Mutating a minibinder against the Spo0A C-terminal domain

A glutamate stands among arginines on a helical stretch of the target, the Spo0A C-terminal domain-containing sporulation initiation protein from Bacillota. The binder is a 70-residue helical miniprotein. All structures are computed, and each change in binding is a model's judgement of the interface, not a measurement.

Target sequence: MQTMELNRTDDPGLMEYVTEFMLDMGVPAHLKGYHYLRTAILMAGKDMEVVGSVTKLLYPEIAKLFKTTEQKVERAIRNAIEVSWVRGNADTFEDLFGYSFLTGNTRPTNSEYIAQIADRIRLEMA

Starting binder: SRAAATEAIAAARAFLRSGADDNVEYIERQHRVLKSLLEEARRSGNVSRSLIEELENLVEIFEEYLAHRA

Predicted structure:
């Protein structure tokens, strides 16, 4: 199986689109998790299978790219999602996760958050 | 105490919701409070793992906010 460079994209428009989406979701750009999360979304947009096994597929590749550990990647992404969940644009969240999910009083898991955004991107780029 | 940790977590989350990210004095104060409570919780051993994880997460978030201003 070929190893791919996951933080690099051949489509600058995709990177810009994901970035704008993350800003609407209220993810602060100064958090380390912002950069890890953006990379995760890009990877999932190209291959949704990575969201099905974040500990075996997603976190290791991000940790390698940013020269850190899988545990730090997971925690940084979770922290970024925590701020996003508290601060994000309500219209964007409702559009992405649906009203019933928001009223469940439960922050999405890393994989759920990443999958929803990646799925939206795949639909937009189709 | 356990109640103090719960109150501090709620205050930290309310601050994050407010978007007042330029209030460095408040961020520094809350960071000190959260870190002290985290150290106490680890030392005492009678605080849930879930509460410790919540404190750890918020301490890290506030540390990143402080590092940003440097």
């Amino acid at each position: 199986m070929q190893t791919m460079e996951l933080n690099r994209t051949d489509d600058p428009g995709l990177m810009e689109y994901v970035t704008e989406f993350m800003l609407d979701m209220g993810v602060p750009a100064h958090l380390k998790g912002y950069h890890y999360l953006r990379t995760a979304i890009l990877m999932a947009g190209k291959d949704m299978e990575v969201v099905g096994s974040v500990t075996k597929l997603l976190y290791p590749e991000i940790a390698k790219l940013f020269k850190t550990t899988e545990q730090k990647v997971e925690r940084a992404i979770r922290n970024a999602i925590e701020v996003s969940w508290v601060r994000g644009n309500a219209d964007t969240f409702e559009d992405l996760f649906g009203y019933s999910f928001l009223t469940g009083n439960t922050r999405p898991t890393n994989s759920e958050y990443i999958a929803q955004i990646a799925d939206r991107i795949r639909l937009e780029m189709a | 105490s356990r109640a103090a940790a719960t109150e501090a977590i709620a205050a930290a989350r309310a601050f994050l919701r407010s978007g007042a990210d330029d209030n460095v004095e408040y961020i520094e104060r809350q960071h000190r409070v959260l870190k002290s409570l985290l150290e106490e919780a680890r030392r005492s051993g009678n605080v849930s793992r879930s509460l410790i994880e919540e404190l750890e997460n918020l301490v890290e978030i506030f540390e990143e906010y402080l590092a940003h201003r440097a």

Each mutant is made from the running best and compared with it. Mutations always refer to the binder.

1. Does Asp21Glu with Glu60Lys favour binding or disfavour it? Prediction: disfavours it. The pair lengthens a loop acid and reverses a charge on helix 3. Neither the start nor the mutant docks convincingly, so contacts cannot explain the decline. The start remains the running best.

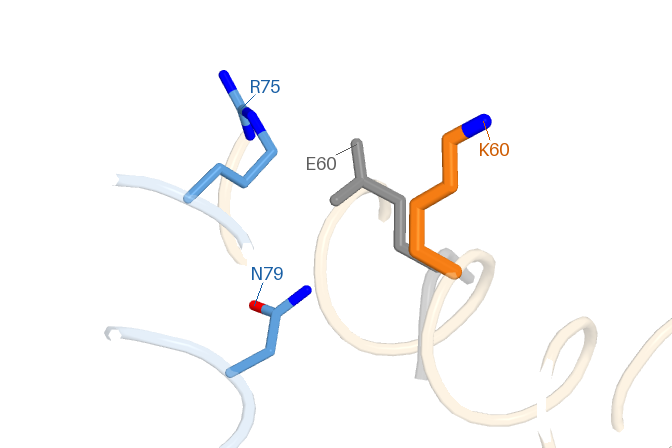
Glu60Lys near target Arg75 and Asn79, with the old side chain gray, the new one orange and target residues blue. These views use one predicted model apiece and draw its polar contacts as dashes; the discussion ignores those that don't recur across predictions.

2. Is Arg17Gly with Glu64Ala harmful or helpful to the complex? Prediction: harmful, and the start stays. Helices 1 and 3 each lose a long, charged side chain. Glycine may loosen a helix, but there is still no reliable pose to interpret.

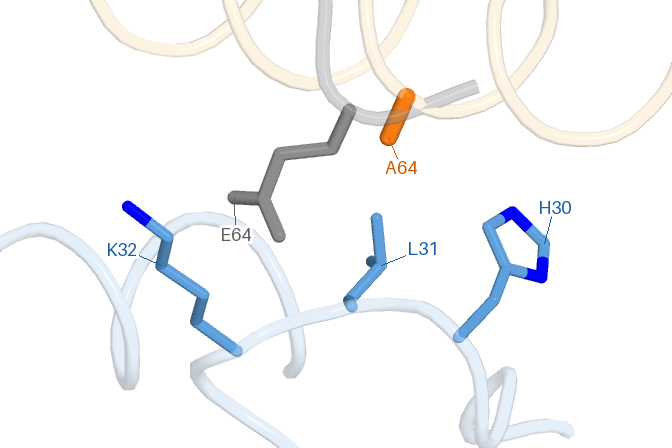
Glu64Ala with target His30, Leu31 and Lys32.

3. Would Glu56Tyr with Asn57Thr outcompete the running best for the target? Prediction: yes, plausibly, and it becomes the running best. A credible pose appears, with helix 3 laying Tyr56 against target Arg75 and Thr57 against target Asn79 and Glu82. A ring can lie along arginine, and threonine adds a methyl group for packing, so either may contribute.

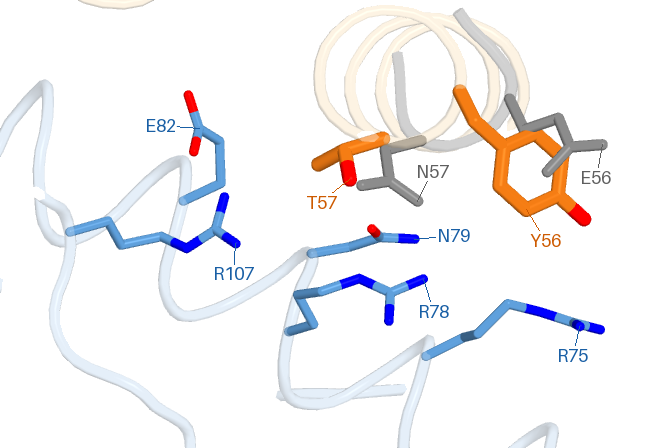
Asn57Thr and Glu56Tyr with target Arg75, Asn79 and Glu82.

4. Is Glu60Thr with Ile61Glu a stronger binder, a weaker one, or unchanged? Prediction: much weaker, so it is discarded. On helix 3, Glu60 forms a salt bridge with target Arg75 and a hydrogen bond to Asn79, while Ile61 packs against target Asn79, Glu82 and Val83. The mutant has no dependable pose, perhaps because it removes a paired charge and puts an acid beside another acid.

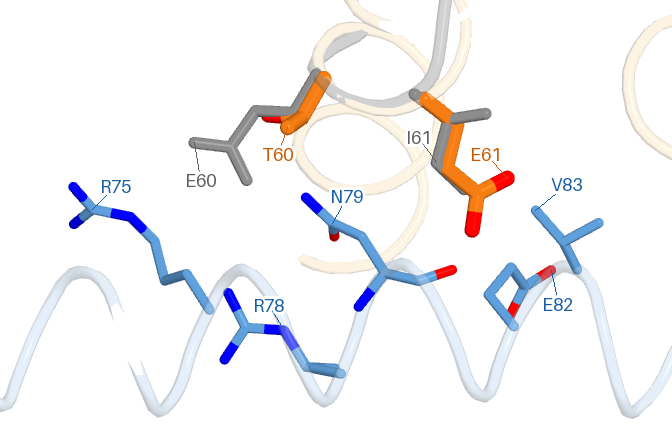
Ile61Glu and Glu60Thr laid onto the earlier pose, near target Arg75, Asn79, Glu82 and Val83.

5. What happens to binding with Arg13Thr and Arg17Tyr? Prediction: it probably deteriorates sharply, and neither is kept. Both helix 1 arginines rest on target Val86, and Arg13 also pairs with target Glu82, despite the like charge of nearby Arg107. Neither replacement is positive, and the docking becomes uncertain.

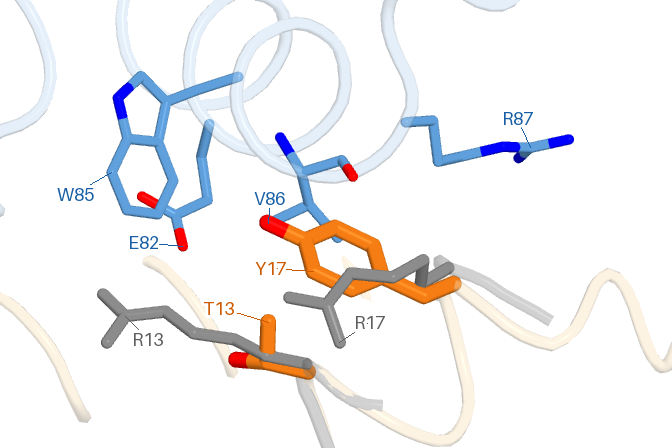
Arg17Tyr and Arg13Thr laid onto the earlier pose, near target Glu82 and Val86.

6. Should Glu64Asn with Tyr65Arg go into affinity maturation? Prediction: no; it seems to undermine binding badly. Late in helix 3, Glu64 touches target Leu31 and hydrogen-bonds to the Lys32 backbone. Tyr65 covers target His30 and Leu31 and hydrogen-bonds to Arg87. No firm pose survives; asparagine may be too short, and arginine may be repelled by Arg87.

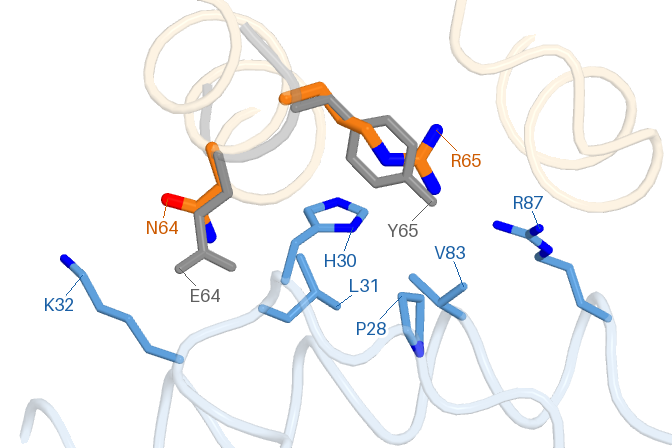
Tyr65Arg and Glu64Asn laid onto the earlier pose, near target His30, Leu31, Lys32 and Arg87.

7. Does Arg17Phe with Tyr56Asp favour binding or disfavour it? Prediction: strongly disfavours it, so the running best stands. The side chains resting on target Val86 and Arg75 are both replaced, and the pose becomes unreliable. Aspartate could in principle attract Arg75, so charge pairing alone seems insufficient.

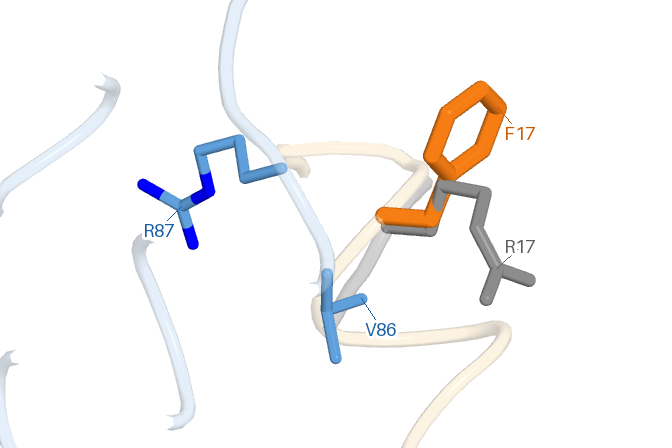
Arg17Phe with target Val86 and Arg87.

8. Is Leu58His with Glu60Asp harmful or helpful? Prediction: helpful, making it the running best. On helix 3, Leu58 only grazes target Glu82, whereas His58 packs against it and forms a hydrogen bond, plausibly a better match for a carboxylate. Asp60 retains the bonds to target Arg75 and Asn79. Binder Glu54 also gains a salt bridge with target Arg107, though it now lies near Glu82. Neither mutation can be credited alone.

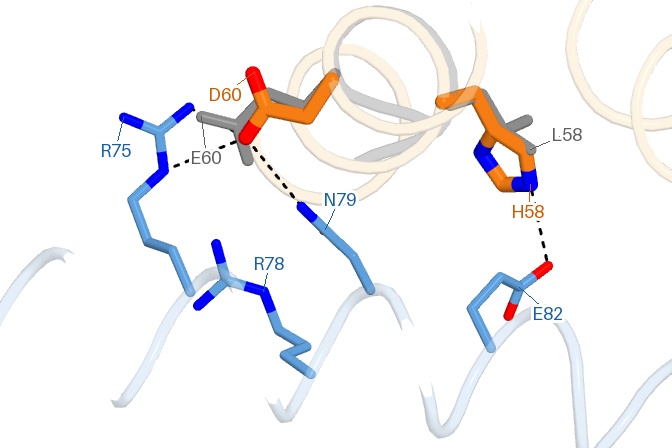
Glu60Asp and Leu58His with target Arg75, Asn79 and Glu82.

9. Would Asp60Ser with Ile61His outcompete the running best? Prediction: no, it would plausibly lose by far, and it is dropped. Serine cannot form the salt bridge to target Arg75, and histidine puts a polar ring where isoleucine meets target Val83. The model no longer places the binder with confidence.

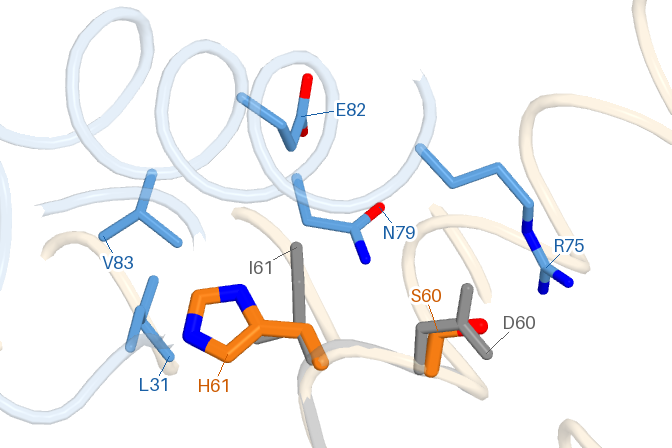
Ile61His and Asp60Ser laid onto the earlier pose, near target Arg75, Asn79 and Val83.

10. Where does Glu53Asp with Glu54Gln belong: stronger, weaker or unchanged? Prediction: weaker, so it is set aside. These helix 3 glutamates pair with target Arg78 and Arg107 respectively, and neither replacement holds a steady contact. Binder Arg17 also leaves target Val86. Reach and charge appear to outweigh any relief from repulsion by target Glu82.

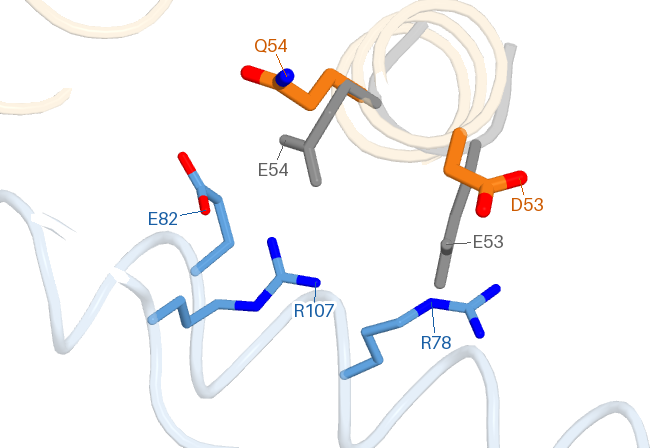
Glu54Gln and Glu53Asp with target Arg78, Glu82 and Arg107.

11. What happens to binding with Asp21Asn and Glu54Arg? Prediction: it probably deteriorates greatly, and both are rejected. Salt bridges from loop Asp21 to target Arg87 and from Glu54 to target Arg107 vanish. The binder docks differently, with Asn21 on target Pro12 and Arg54 pairing with target Glu20 and touching Leu23. These new contacts apparently fail to compensate.

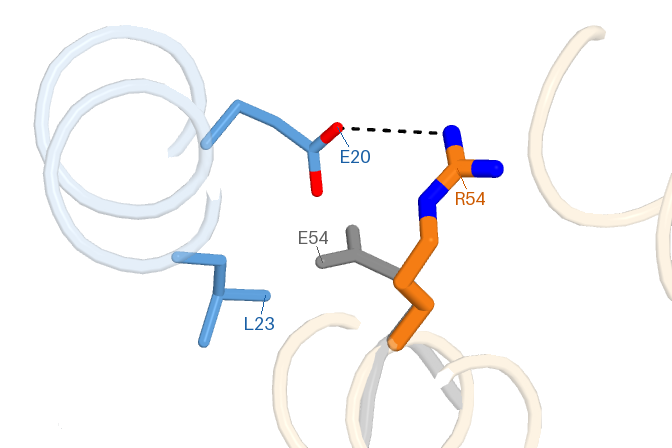
Glu54Arg near target Glu20 and Leu23, with the old binder laid onto the new pose.

12. Should His58Phe with Glu64Gln go into affinity maturation? Prediction: no; it seems to weaken binding severely, leaving no trustworthy pose. Phenylalanine cannot hydrogen-bond to target Glu82. Glutamine keeps glutamate's length but lacks its charge, which may matter beside the backbone of target Lys32.

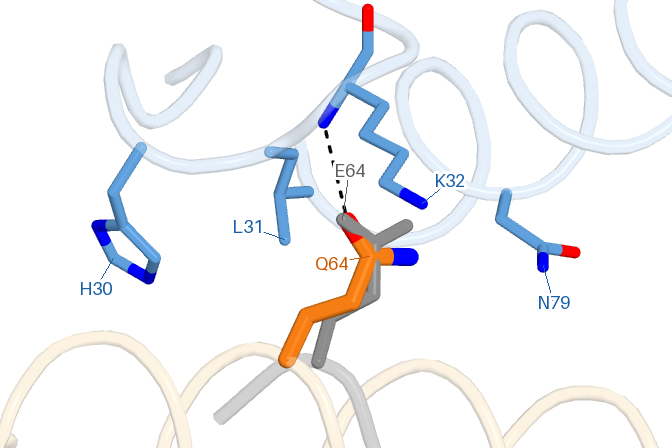
Glu64Gln with target Leu31 and Lys32.

13. Does Tyr56Glu with Tyr65Phe favour binding or disfavour it? Prediction: favours it, and this becomes the running best. Restored Glu56 still lies against target Arg75, so a ring is not required there. Phe65 keeps the packing on target His30 and Leu31 but gives up the hydrogen bond to Arg87. Binder Asp60 adds packing against target Asn79, while Arg42 on helix 2 approaches the like-charged target Arg75. These mixed changes do not clearly explain the gain.

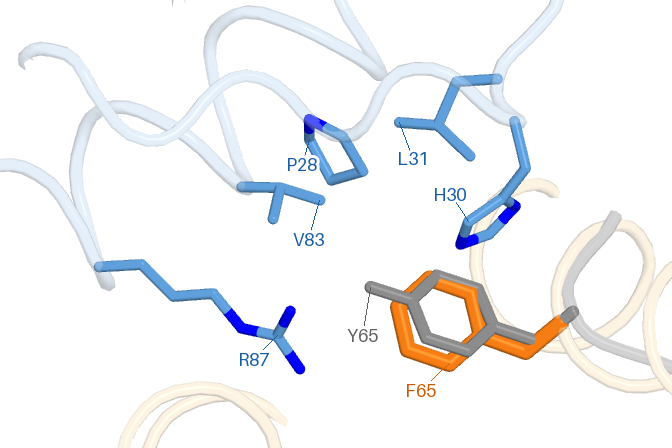
Tyr65Phe with target His30, Leu31 and Arg87.

14. Is Arg13Lys with Ile61Phe harmful or helpful? Prediction: very harmful, so neither is retained, and the pose is uncertain. Lysine keeps the charge but may not reproduce arginine's fit against target Glu82 and Val86. Phenylalanine stays hydrophobic but may crowd target Asn79, Glu82 and Val83.

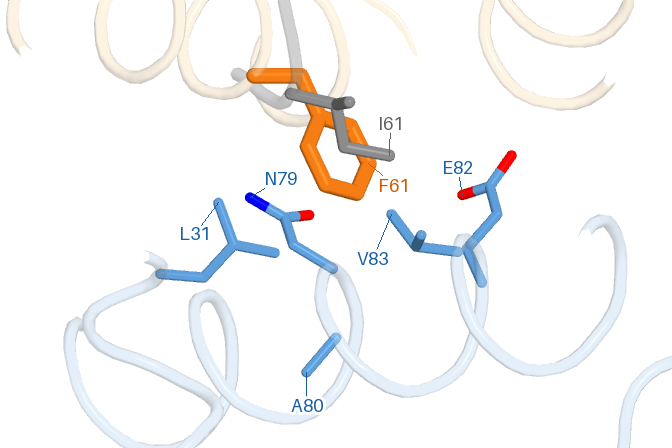
Ile61Phe with target Asn79, Glu82 and Val83.

15. Would Asp21Asn with Glu64Asp outcompete the running best? Prediction: no, it would plausibly fall far behind, and it is discarded. Asn21 reduces the salt bridge with target Arg87 to a hydrogen bond. Asp64 still touches target Leu31 but loses both the packing and the backbone bond to Lys32, presumably through shorter reach.

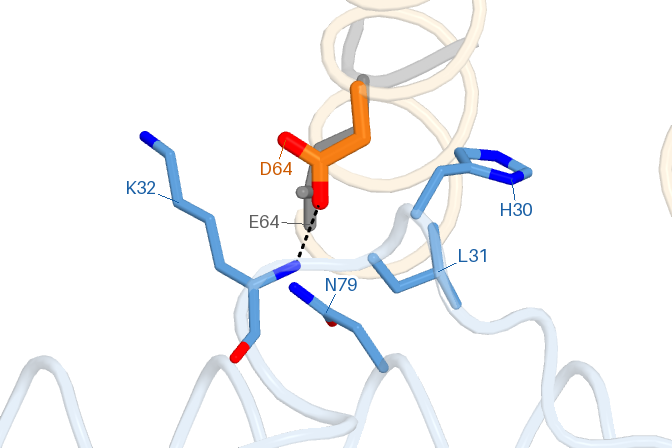
Glu64Asp with target Leu31 and Lys32.

16. Is Glu54Gln with Phe65Thr stronger, weaker or unchanged as a binder? Prediction: weaker, and the running best holds. Gln54 again loses the salt bridge to target Arg107. Thr65 hydrogen-bonds to target His30 but gives up the ring's packing on His30 and Leu31, possibly a poor exchange.

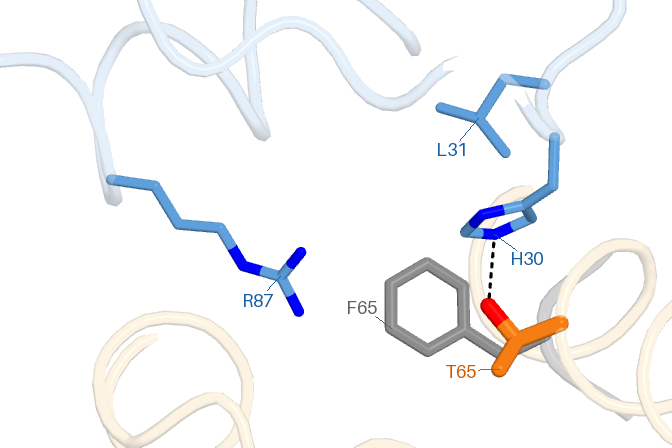
Phe65Thr with target His30 and Leu31.

17. What happens to binding with Arg13Leu and Glu56Ser? Prediction: it probably deteriorates steeply, so both are dropped. No convincing pose remains. Leucine might suit target Val86 but cannot pair with Glu82, and serine offers little surface to target Arg75.

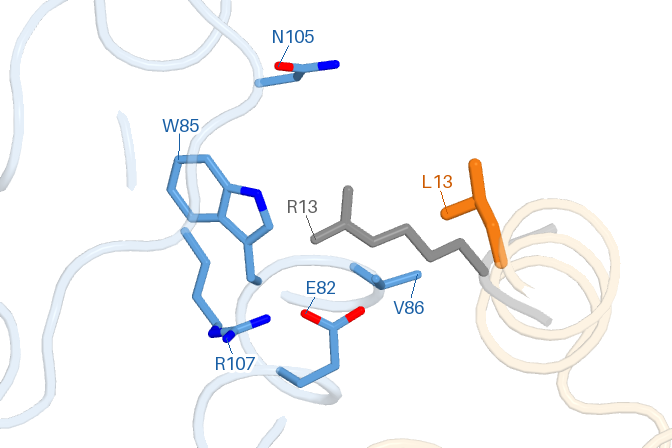
Arg13Leu laid onto the earlier pose, near target Glu82, Val86 and Arg107.

18. Should Glu54Asp with Asp60Lys go into affinity maturation? Prediction: no; it seems to undermine binding heavily. Asp54 only brushes target Arg107, while Lys60 loses the bonds to target Arg75 and Asn79, scarcely touching the latter. Binder Glu56 now pairs with Arg75 and binder Arg42 no longer sits near it, but that apparently cannot offset the losses.

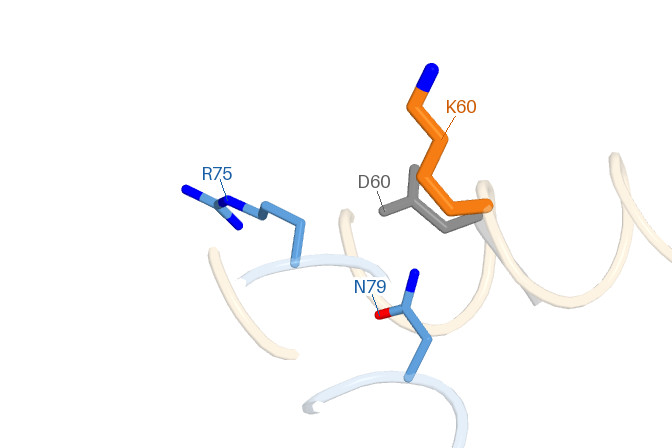
Asp60Lys with target Arg75 and Asn79.

19. Does Arg13Asn with Glu53Leu favour binding or disfavour it? Prediction: strongly disfavours it, and neither is kept. Asn13 still touches target Val86 and Leu53 still touches target Arg78, but the salt bridges to Glu82 and Arg78 are gone. Packing alone seems inadequate.

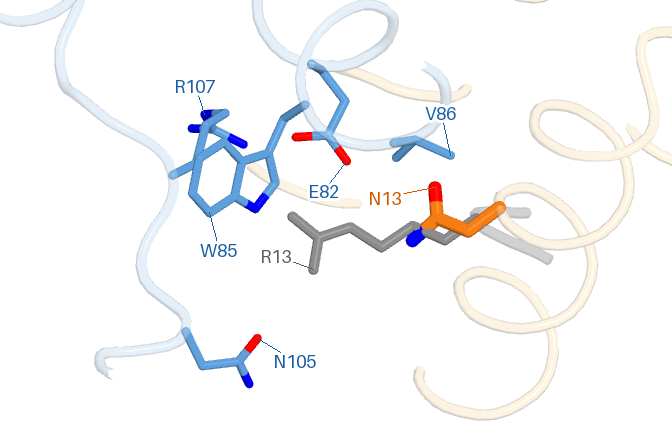
Arg13Asn with target Glu82, Val86 and Arg107.

The overall best is mutant 13, predicted to bind far better than the start and modelled with a confident interface. Its net mutations are Asn57Thr, Leu58His, Glu60Asp and Tyr65Phe.

Final binder: SRAAATEAIAAARAFLRSGADDNVEYIERQHRVLKSLLEEARRSGNVSRSLIEELETHVDIFEEFLAHRA

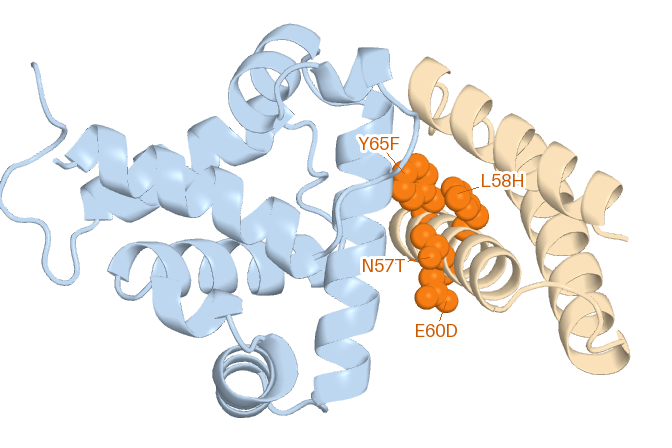
The final complex, with the target pale blue, the binder pale orange and side chains that differ from the start as orange spheres.

What does this target want? Mutations came in pairs, so individual preferences are inferences. The predictions favour binder acids facing the target's arginines: aspartate or glutamate at 60 for Arg75, full-length glutamates at 53 and 54 for Arg78 and Arg107, and aspartate at 21 for Arg87. Around target Glu82, they favour binder Arg13 for a salt bridge, His58 for a hydrogen bond, and Thr57 and Ile61 for close packing.

At the edges, they favour binder Arg17 on target Val86, glutamate or tyrosine at 56 against target Arg75, and Glu64 with an aromatic ring at 65 against the target's His30 to Lys32 loop. They discourage neutralising or reversing the paired charges, shortening the glutamates at 53, 54 and 64, and putting an acid or a ring in place of Ile61.